The starting design was a 126-residue nanobody modelled against an Xcc1710-like domain-containing protein from Acidithiobacillus.

Target sequence: MKLHLQRDAHRNVIHAYGPQGIVIHGENYGQGLLVGAEWLHSPWGPEHADALEFSHFDEVVTRRPDIVLLGTGKHLHFPLELLRALRAAGLAVEVMDTSAACRTYNILLAEDRMVIAALLPPLA

Starting nanobody: QVQLQESGGGLVAAGGSLRLSCAASGNNFIIVAMGWYRQAPGKERELVASITYFGRINYADSVKGRFTISRDNAKNTVYLAMASLKPEDTAVYYCAARVYVITPGETPILELKYYWGQGTQVTVSS

Here is the predicted structure of the unmutated complex.
Amino acid sequence: MKLHLQRDAHRNVIHAYGPQGIVIHGENYGQGLLVGAEWLHSPWGPEHADALEFSHFDEVVTRRPDIVLLGTGKHLHFPLELLRALRAAGLAVEVMDTSAACRTYNILLAEDRMVIAALLPPLA
Amino acid sequence: QVQLQESGGGLVAAGGSLRLSCAASGNNFIIVAMGWYRQAPGKERELVASITYFGRINYADSVKGRFTISRDNAKNTVYLAMASLKPEDTAVYYCAARVYVITPGETPILELKYYWGQGTQVTVSS
């Protein structure tokens, strides 16, 4: 493996994240977002982490990623019962605030991991 | 900016050992991967070993079983423990890093960049 990896320019790399949303391919996503290397769905999810439900993750379950990053907004929020259900459905889920999830998503994408980020807005 | 500082090279007899270190310094960055390349006179630079942020390791076939790469994430430092050294291992060893640089501010910006050290000589005598 070379340290300098050329990846397709079409991959959904997060360029920026802030009060107005998450920037990918020059487009700003101000609402919740599901993103993987080659696909993206927005709007996604509720306004706040305490309203997350299993049904918000139906597409994630179908895609069977190596890892799911759950970005819970401005602050870390641990929806314990939801996490138990997601893990019982076979998902490897890591929970963090949305800003951390954006950075971690980019790192995992750069390691060629099949990652899906489920991101509430950075200020949510 | 990120700077890579290498240390630990030198002259060693065949069968001996050396330990290389490479420390990354700077502000607002996350190392995605670090590793070691080497270049012998008249040859192309080749990957020796690499380790990613989450611990995935890769070695060149020529060094498997003799070299060990490790990383201290808290110090942003990578190490190459070289054992059972052979004259064929004589080369300049370069540290390299794949890094996300974070431009701080109200809307942080992530950019993937690549950095090289200046190299350290390893010479294995017969």
């Amino acid at each position: 493996m070379k340290l300098h990896l050329q990846r397709d320019a079409h991959r959904n790399v997060i360029h920026a994240y802030g009060p107005q949303g998450i920037v990918i391919h020059g487009e700003n996503y101000g609402q919740g977002l599901l993103v993987g290397a080659e696909w993206l769905h927005s709007p996604w999810g509720p306004e706040h982490a305490d309203a997350l439900e299993f049904s918000h993750f139906d597409e994630v379950v179908t895609r069977r990623p190596d890892i799911v990053l759950l970005g819970t907004g401005k602050h870390l929020h641990f929806p314990l019962e939801l996490l138990r259900a997601l893990r019982a459905a076979g998902l490897a889920v890591e929970v963090m605030d949305t800003s951390a999830a954006c950075r971690t998503y980019n790192i995992l994408l750069a390691e060629d991991r099949m990652v899906i980020a489920a991101l509430l807005p950075p200020l949510a | 900016q990120v700077q890579l500082q290498e240390s630990g090279g030198g002259l060693v007899a065949a069968g001996g050992s050396l330990r290389l270190s490479c420390a990354a310094s700077g502000n607002n960055f996350i190392i995605v991967a670090m590793g070691w390349y080497r270049q012998a006179p008249g040859k192309e630079r080749e990957l020796v070993a690499s380790i990613t942020y989450f611990g995935r390791i890769n070695y060149a076939d020529s060094v498997k079983g003799r070299f060990t790469i490790s990383r201290d994430n808290a110090k942003n430092t990578v190490y190459l423990a070289m054992a059972s050294l052979k004259p064929e291992d004589t080369a300049v060893y370069y540290c390299a890093a794949r890094v996300y640089v974070i431009t701080p501010g109200e809307t942080p910006i992530l950019e993937l960049k690549y950095y090289w050290g200046q190299g350290t000589q390893v010479t294995v005598s017969s």

Numbering is sequential along each chain, with no antibody scheme. The nanobody's CDR2 sat against target I107, L108 and E111, on a helix. CDR3 paired its backbone with target H15 and Y17 and, along with the framework, met the target's N-terminal residues. All structures and binding effects here were computed and would still need checking at the bench.

## Design 1: position 100

My reading of the prediction was that Y to F at position 100 weakened binding. The tyrosine had rested against target N106, and phenylalanine kept that contact while adding target V13. The missing hydroxyl presumably mattered, but the contacts did not show why.

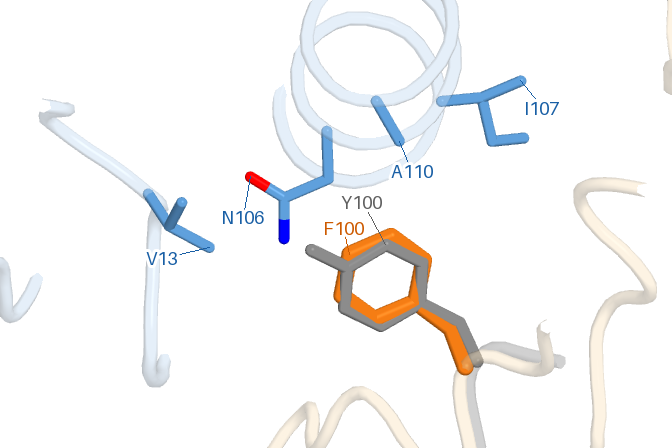
Y to F at position 100 beside target V13 and N106, with the old side chain gray, the new one orange and target residues blue. Only one of the repeated predictions is pictured each time, with dashes for its possible hydrogen bonds; the description keeps to bonds found in a majority of the models.

## Design 2: position 97

According to the prediction, A to I at position 97 made the binder worse at holding the target. Both side chains only grazed target L3, so the extra bulk at the base of CDR3 bought no packing and may have crowded the loop.

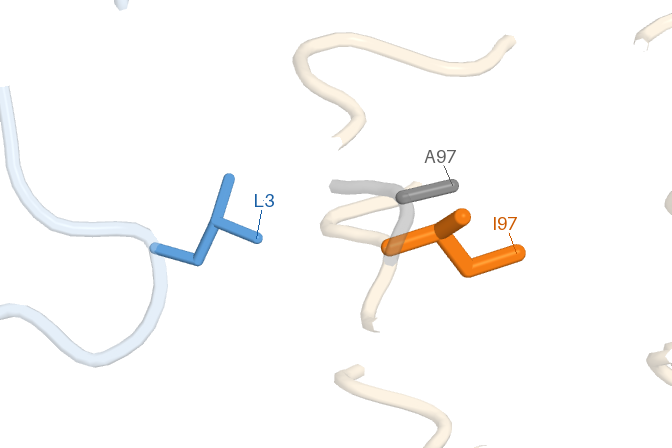
A to I at position 97, with target L3.

## Design 3: position 35

G to D at position 35 was likely a wash for predicted binding. This CDR1 glycine had hardly reached target L3, and aspartate found no stable partner. Binder Y114 lost its packing against target L3, at no evident cost.

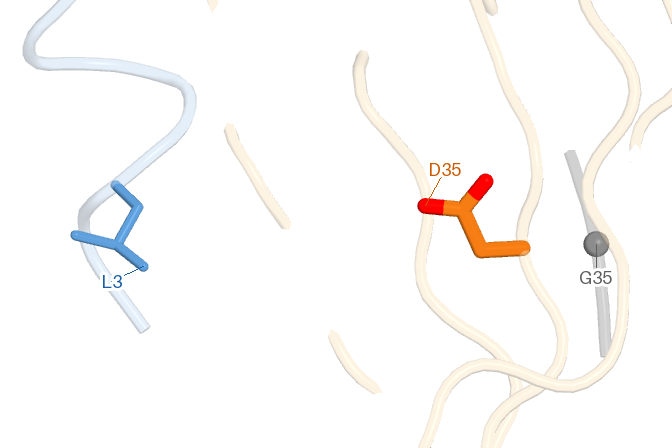
G to D at position 35, with target L3.

## Design 4: position 54

F to L at position 54 came out as affinity-reducing in the calculation. The CDR2 ring had covered target I107, L108 and E111. Leucine kept the backbone hydrogen bond to target E111 but traded target I107 for R113, probably a poorer partner for a hydrophobic side chain.

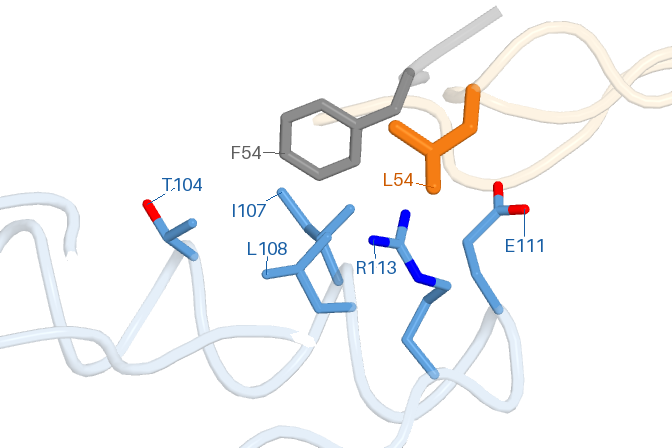
F to L at position 54, with target I107, L108, E111 and R113.

## Design 5: positions 53 and 107

With Y to N at position 53 and T to I at position 107, the binder was predicted to bind far less tightly than the parent sequence. Binder Y53 had leaned on target I107, and binder T107 on target Y17 and G18. The variant could not be placed reliably, so neither change could be singled out.

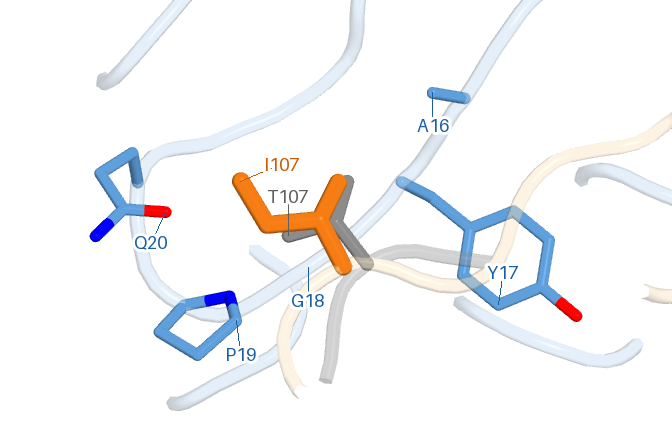
T to I at position 107, with target Y17, G18 and P19.

## Design 6: positions 32 and 114

My guess from the model was that V to A at position 32 with Y to H at position 114 greatly weakened binding. Binder V32 had only brushed target A110 and E111, whereas binder Y114 had lain against target L3 and H4 and hydrogen-bonded to the target L5 backbone. No dependable complex emerged to show which change mattered.

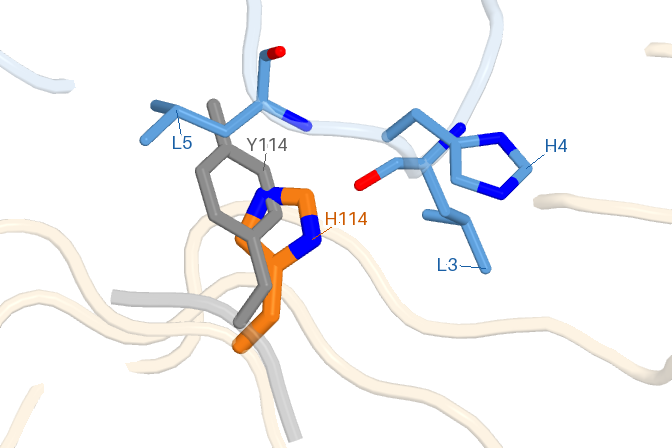
Y to H at position 114, with target L3, H4 and L5.

## Design 7: positions 96 and 110

In the prediction, A to S at position 96 with L to G at position 110 made the binder much worse at holding the target. Binder A96 had scarcely met target L3, but binder L110 had paired backbones with target H15 and nestled against target Y17, R103 and N106. Glycine removes the side chain and loosens the backbone, a plausible cause, though the changes came together and the new binding geometry was uncertain.

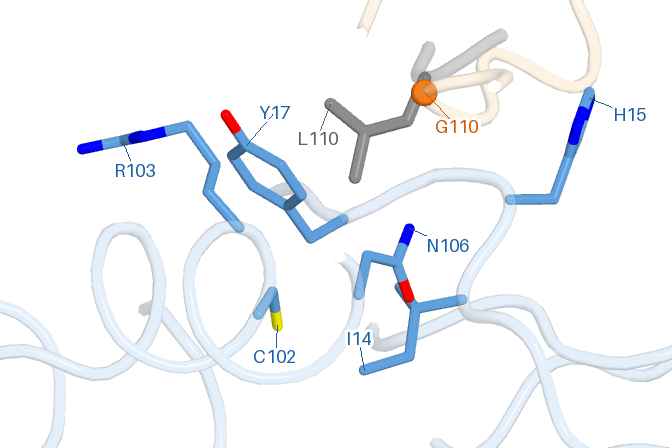
L to G at position 110, laid onto the earlier design's pose, with target H15, Y17, R103 and N106.

## Design 8: position 53

Y to V at position 53 was a likely setback for modelled binding. Tyrosine had packed against target I107 and made a backbone hydrogen bond to target E111. Valine only skimmed both, suggesting that it was too short to keep this part of CDR2 seated.

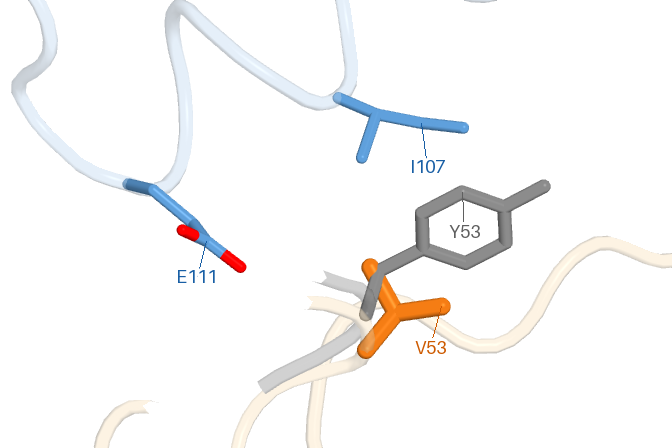
Y to V at position 53, with target I107 and E111.

## Design 9: position 98

R to V at position 98 was computed to be affinity-enhancing. Arginine had contacted target L5, while valine reached both target L3 and L5. Binder A33 gained those two leucines and binder V32 gained target L5, although binder Y114 lost target L3. A compact, nonpolar CDR3 residue probably let the leucines settle where a long, charged one had been in the way. This design became the parent sequence.

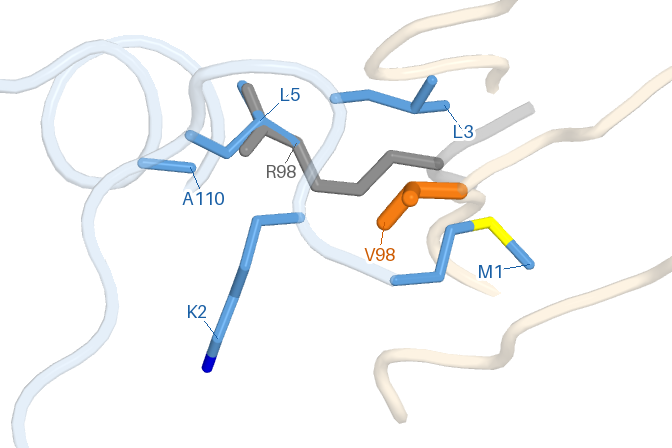
R to V at position 98, with target L3 and L5.

## Design 10: position 53

The variant with Y to K at position 53 was expected to bind less tightly than the new parent sequence. Lysine preserved the packing with target I107 and the backbone bond to target E111. However, binder V32 lost target L5, and binder L47 and R56 lost target H4. A flexible, charged chain may have covered the target isoleucine less well than a ring.

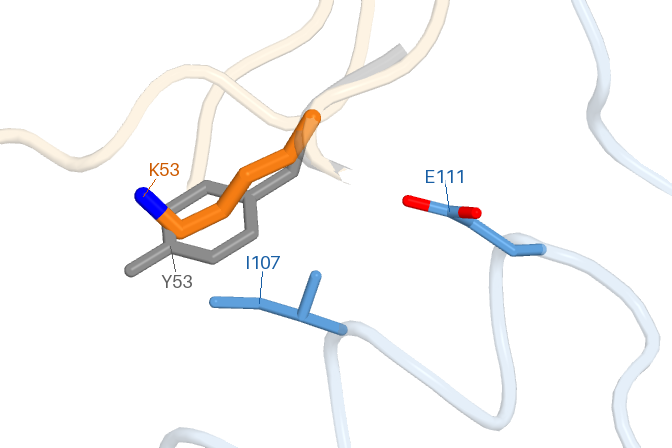
Y to K at position 53, with target I107 and E111.

## Design 11: positions 53 and 54

As I read the prediction, Y to F at position 53 with F to L at position 54 weakened binding. Binder F53 kept the tyrosine's contacts, while binder L54 again exchanged target I107 for R113. Elsewhere, binder I102 gained target R103, but binder R56 and I109 lost target E111 and H15, respectively. Given design 4, the leucine was the likelier cause.

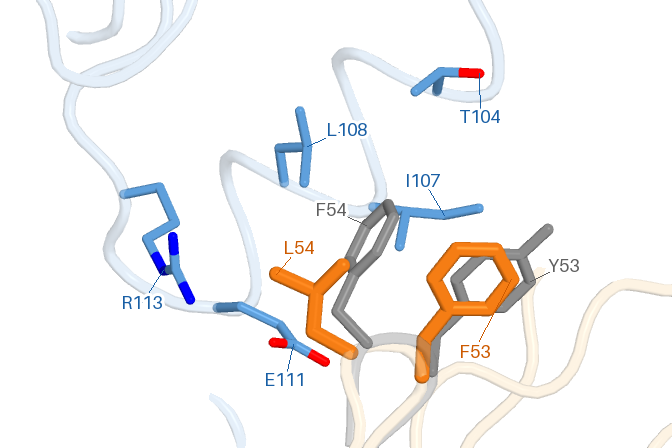
Y to F at position 53 and F to L at position 54, with target I107, L108, E111 and R113.

## Design 12: positions 107 and 108

According to the prediction, T to S at position 107 with P to D at position 108 made the binder better at holding the target. Serine largely gave up threonine's packing against target Y17. Aspartate kept proline's packing and backbone pairing with that tyrosine and added another hydrogen bond to it. Binder I102 gained target R103, and binder I109 lost target H15. The added bond may have helped, but neither change was tested alone. Both were carried forward.

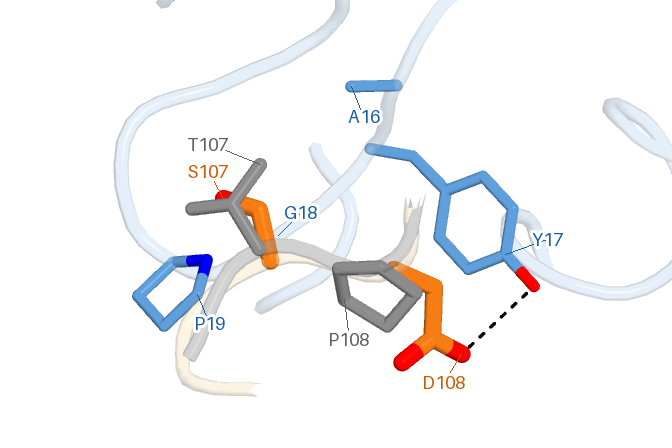
T to S at position 107 and P to D at position 108, with target Y17, G18 and P19.

## Design 13: positions 98 and 107

V to I at position 98 with S to D at position 107 was likely a step back for computed binding. Isoleucine still met target L3 and L5, and aspartate packed against target Y17 and G18, which serine had only grazed. Yet binder A33 lost both leucines and binder L47 lost target H4. Crowding by isoleucine was one possible reason, though the aspartate could also have contributed.

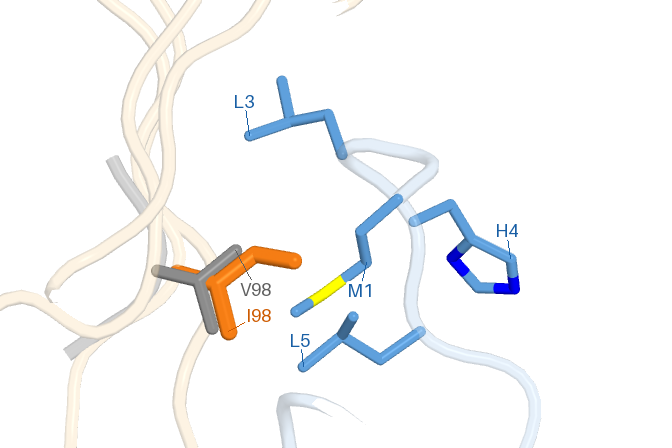
V to I at position 98, with target L3, H4 and L5.

## Design 14: positions 53 and 110

Y to F at position 53 with L to P at position 110 was predicted to reduce affinity sharply. Phenylalanine again kept the tyrosine's contacts. Proline retained target Y17 but lost target R103 and the backbone bond to target H15. Binder A33 also lost target L3 and L5, and binder Y37 lost target M1. Proline has no backbone NH to donate, which made it the natural suspect, although it was not tested alone.

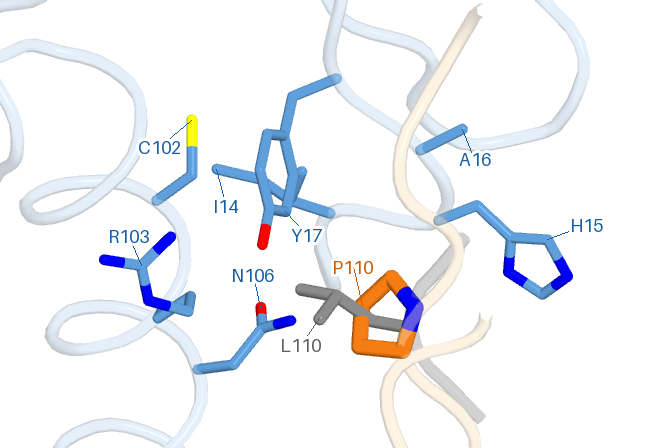
L to P at position 110, with target H15, Y17 and R103.

## Design 15: positions 50 and 52

With S to P at position 50 and T to N at position 52, the modelled binder held on less tightly than the parent sequence. Proline lost serine's hydrogen bond to target H4 and most of its contact with target L3. Asparagine kept threonine's hydrogen bond to target E111 without the packing. Neighbouring contacts with the target's N-terminus also shifted, suggesting that this CDR2 pair disturbed its seating.

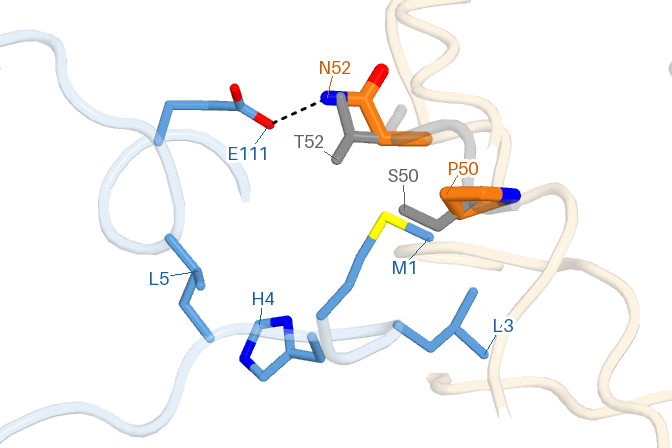
S to P at position 50 and T to N at position 52, with target L3, H4 and E111.

## Design 16: positions 35 and 54

My guess from the calculation was that G to N at position 35 with F to I at position 54 weakened binding severely. Asparagine lost glycine's faint touch on target L3. Isoleucine kept target E111 and picked up R113, but left target I107 and L108. Contacts from other binder residues to target L3, H4 and L5 also disappeared. Losing the ring fitted the earlier leucine results, but the asparagine's share was unknown.

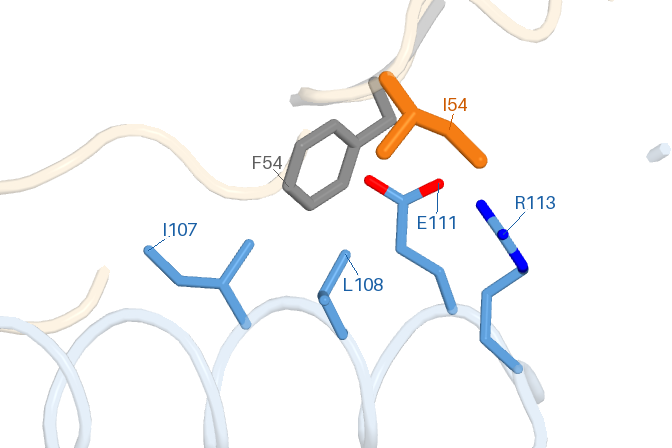
F to I at position 54, with target I107, L108, E111 and R113.

## Design 17: position 110

By the prediction, L to M at position 110 made the binder no better or worse at holding the target. Methionine preserved the backbone bond to target H15 and the packing with target Y17 and R103, and added target N106. A similarly sized hydrophobic residue apparently did the same job, and the parent sequence kept leucine.

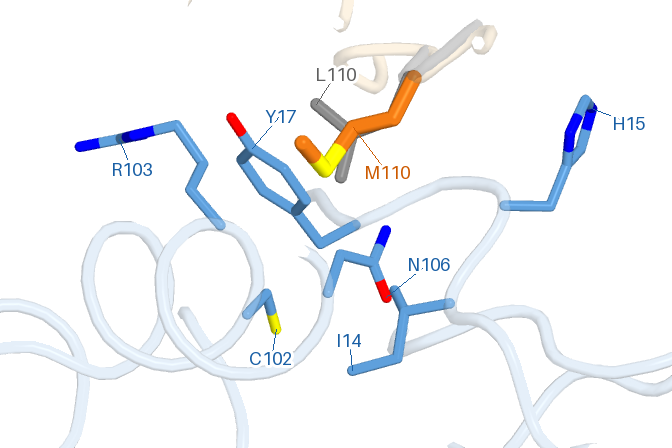
L to M at position 110, with target H15, Y17, R103 and N106.

## Design 18: position 114

Y to D at position 114 was likely an improvement in predicted binding. In the parent sequence, this CDR3 tyrosine now lay against target M1 and R7, hydrogen-bonding to the latter. Aspartate kept target M1 and formed a salt bridge with target R7, a charge pairing that probably explained the gain. Binder V98 also gained target M1, while binder I102 lost target R103. The change was kept.

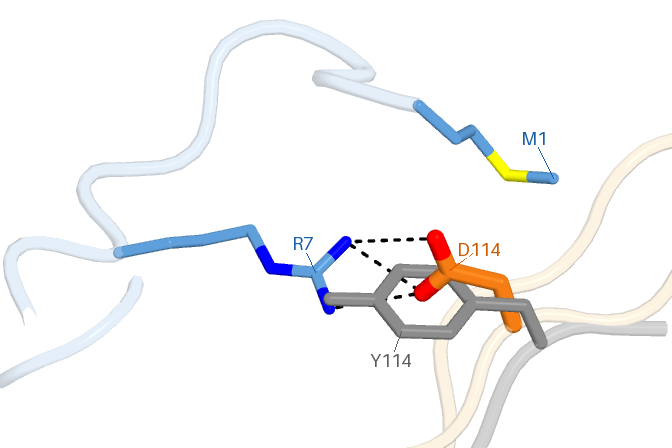
Y to D at position 114, with target M1 and R7.

## What the predictions favored

Design 18 was the best overall, with predicted binding far better than the start and a confidently modelled interface. It carried R to V at position 98, T to S at position 107, P to D at position 108 and Y to D at position 114.

Final sequence: QVQLQESGGGLVAAGGSLRLSCAASGNNFIIVAMGWYRQAPGKERELVASITYFGRINYADSVKGRFTISRDNAKNTVYLAMASLKPEDTAVYYCAAVVYVITPGESDILELKDYWGQGTQVTVSS

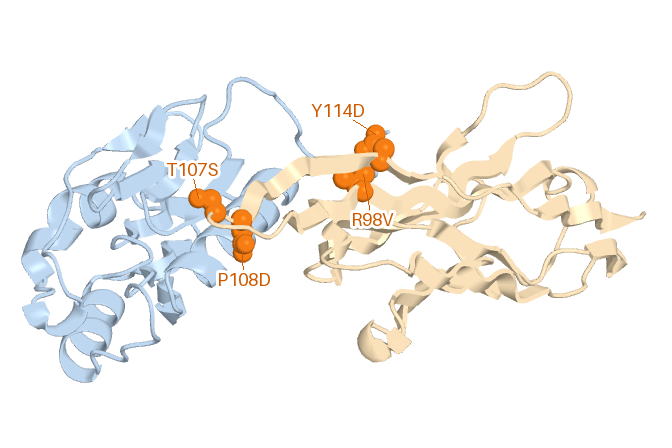
The whole final complex, with the target pale blue, the binder pale orange and side chains that differ from the start as orange spheres.

At the target's N-terminus, the predictions favored a compact, mostly nonpolar bed for M1, L3 and L5, built from binder V98, V32, A33, Y37 and A96, plus an aspartate at binder position 114 facing target R7. On the target helix, they favored aromatic rings at binder positions 53 and 54 over target I107, with binder T52 and the CDR2 backbone hydrogen-bonding to target E111. Along the target strand, they favored backbone pairing from binder positions 108 and 110, with S107 and D108 as a pair and leucine or methionine at 110.

In the binder, they argued against arginine at 98, isoleucine at 97, nonaromatic replacements at 53 or 54, and removing the Y100 hydroxyl. Glycine or proline at 110 and proline at 50 also looked worth avoiding, though each appeared only alongside another change.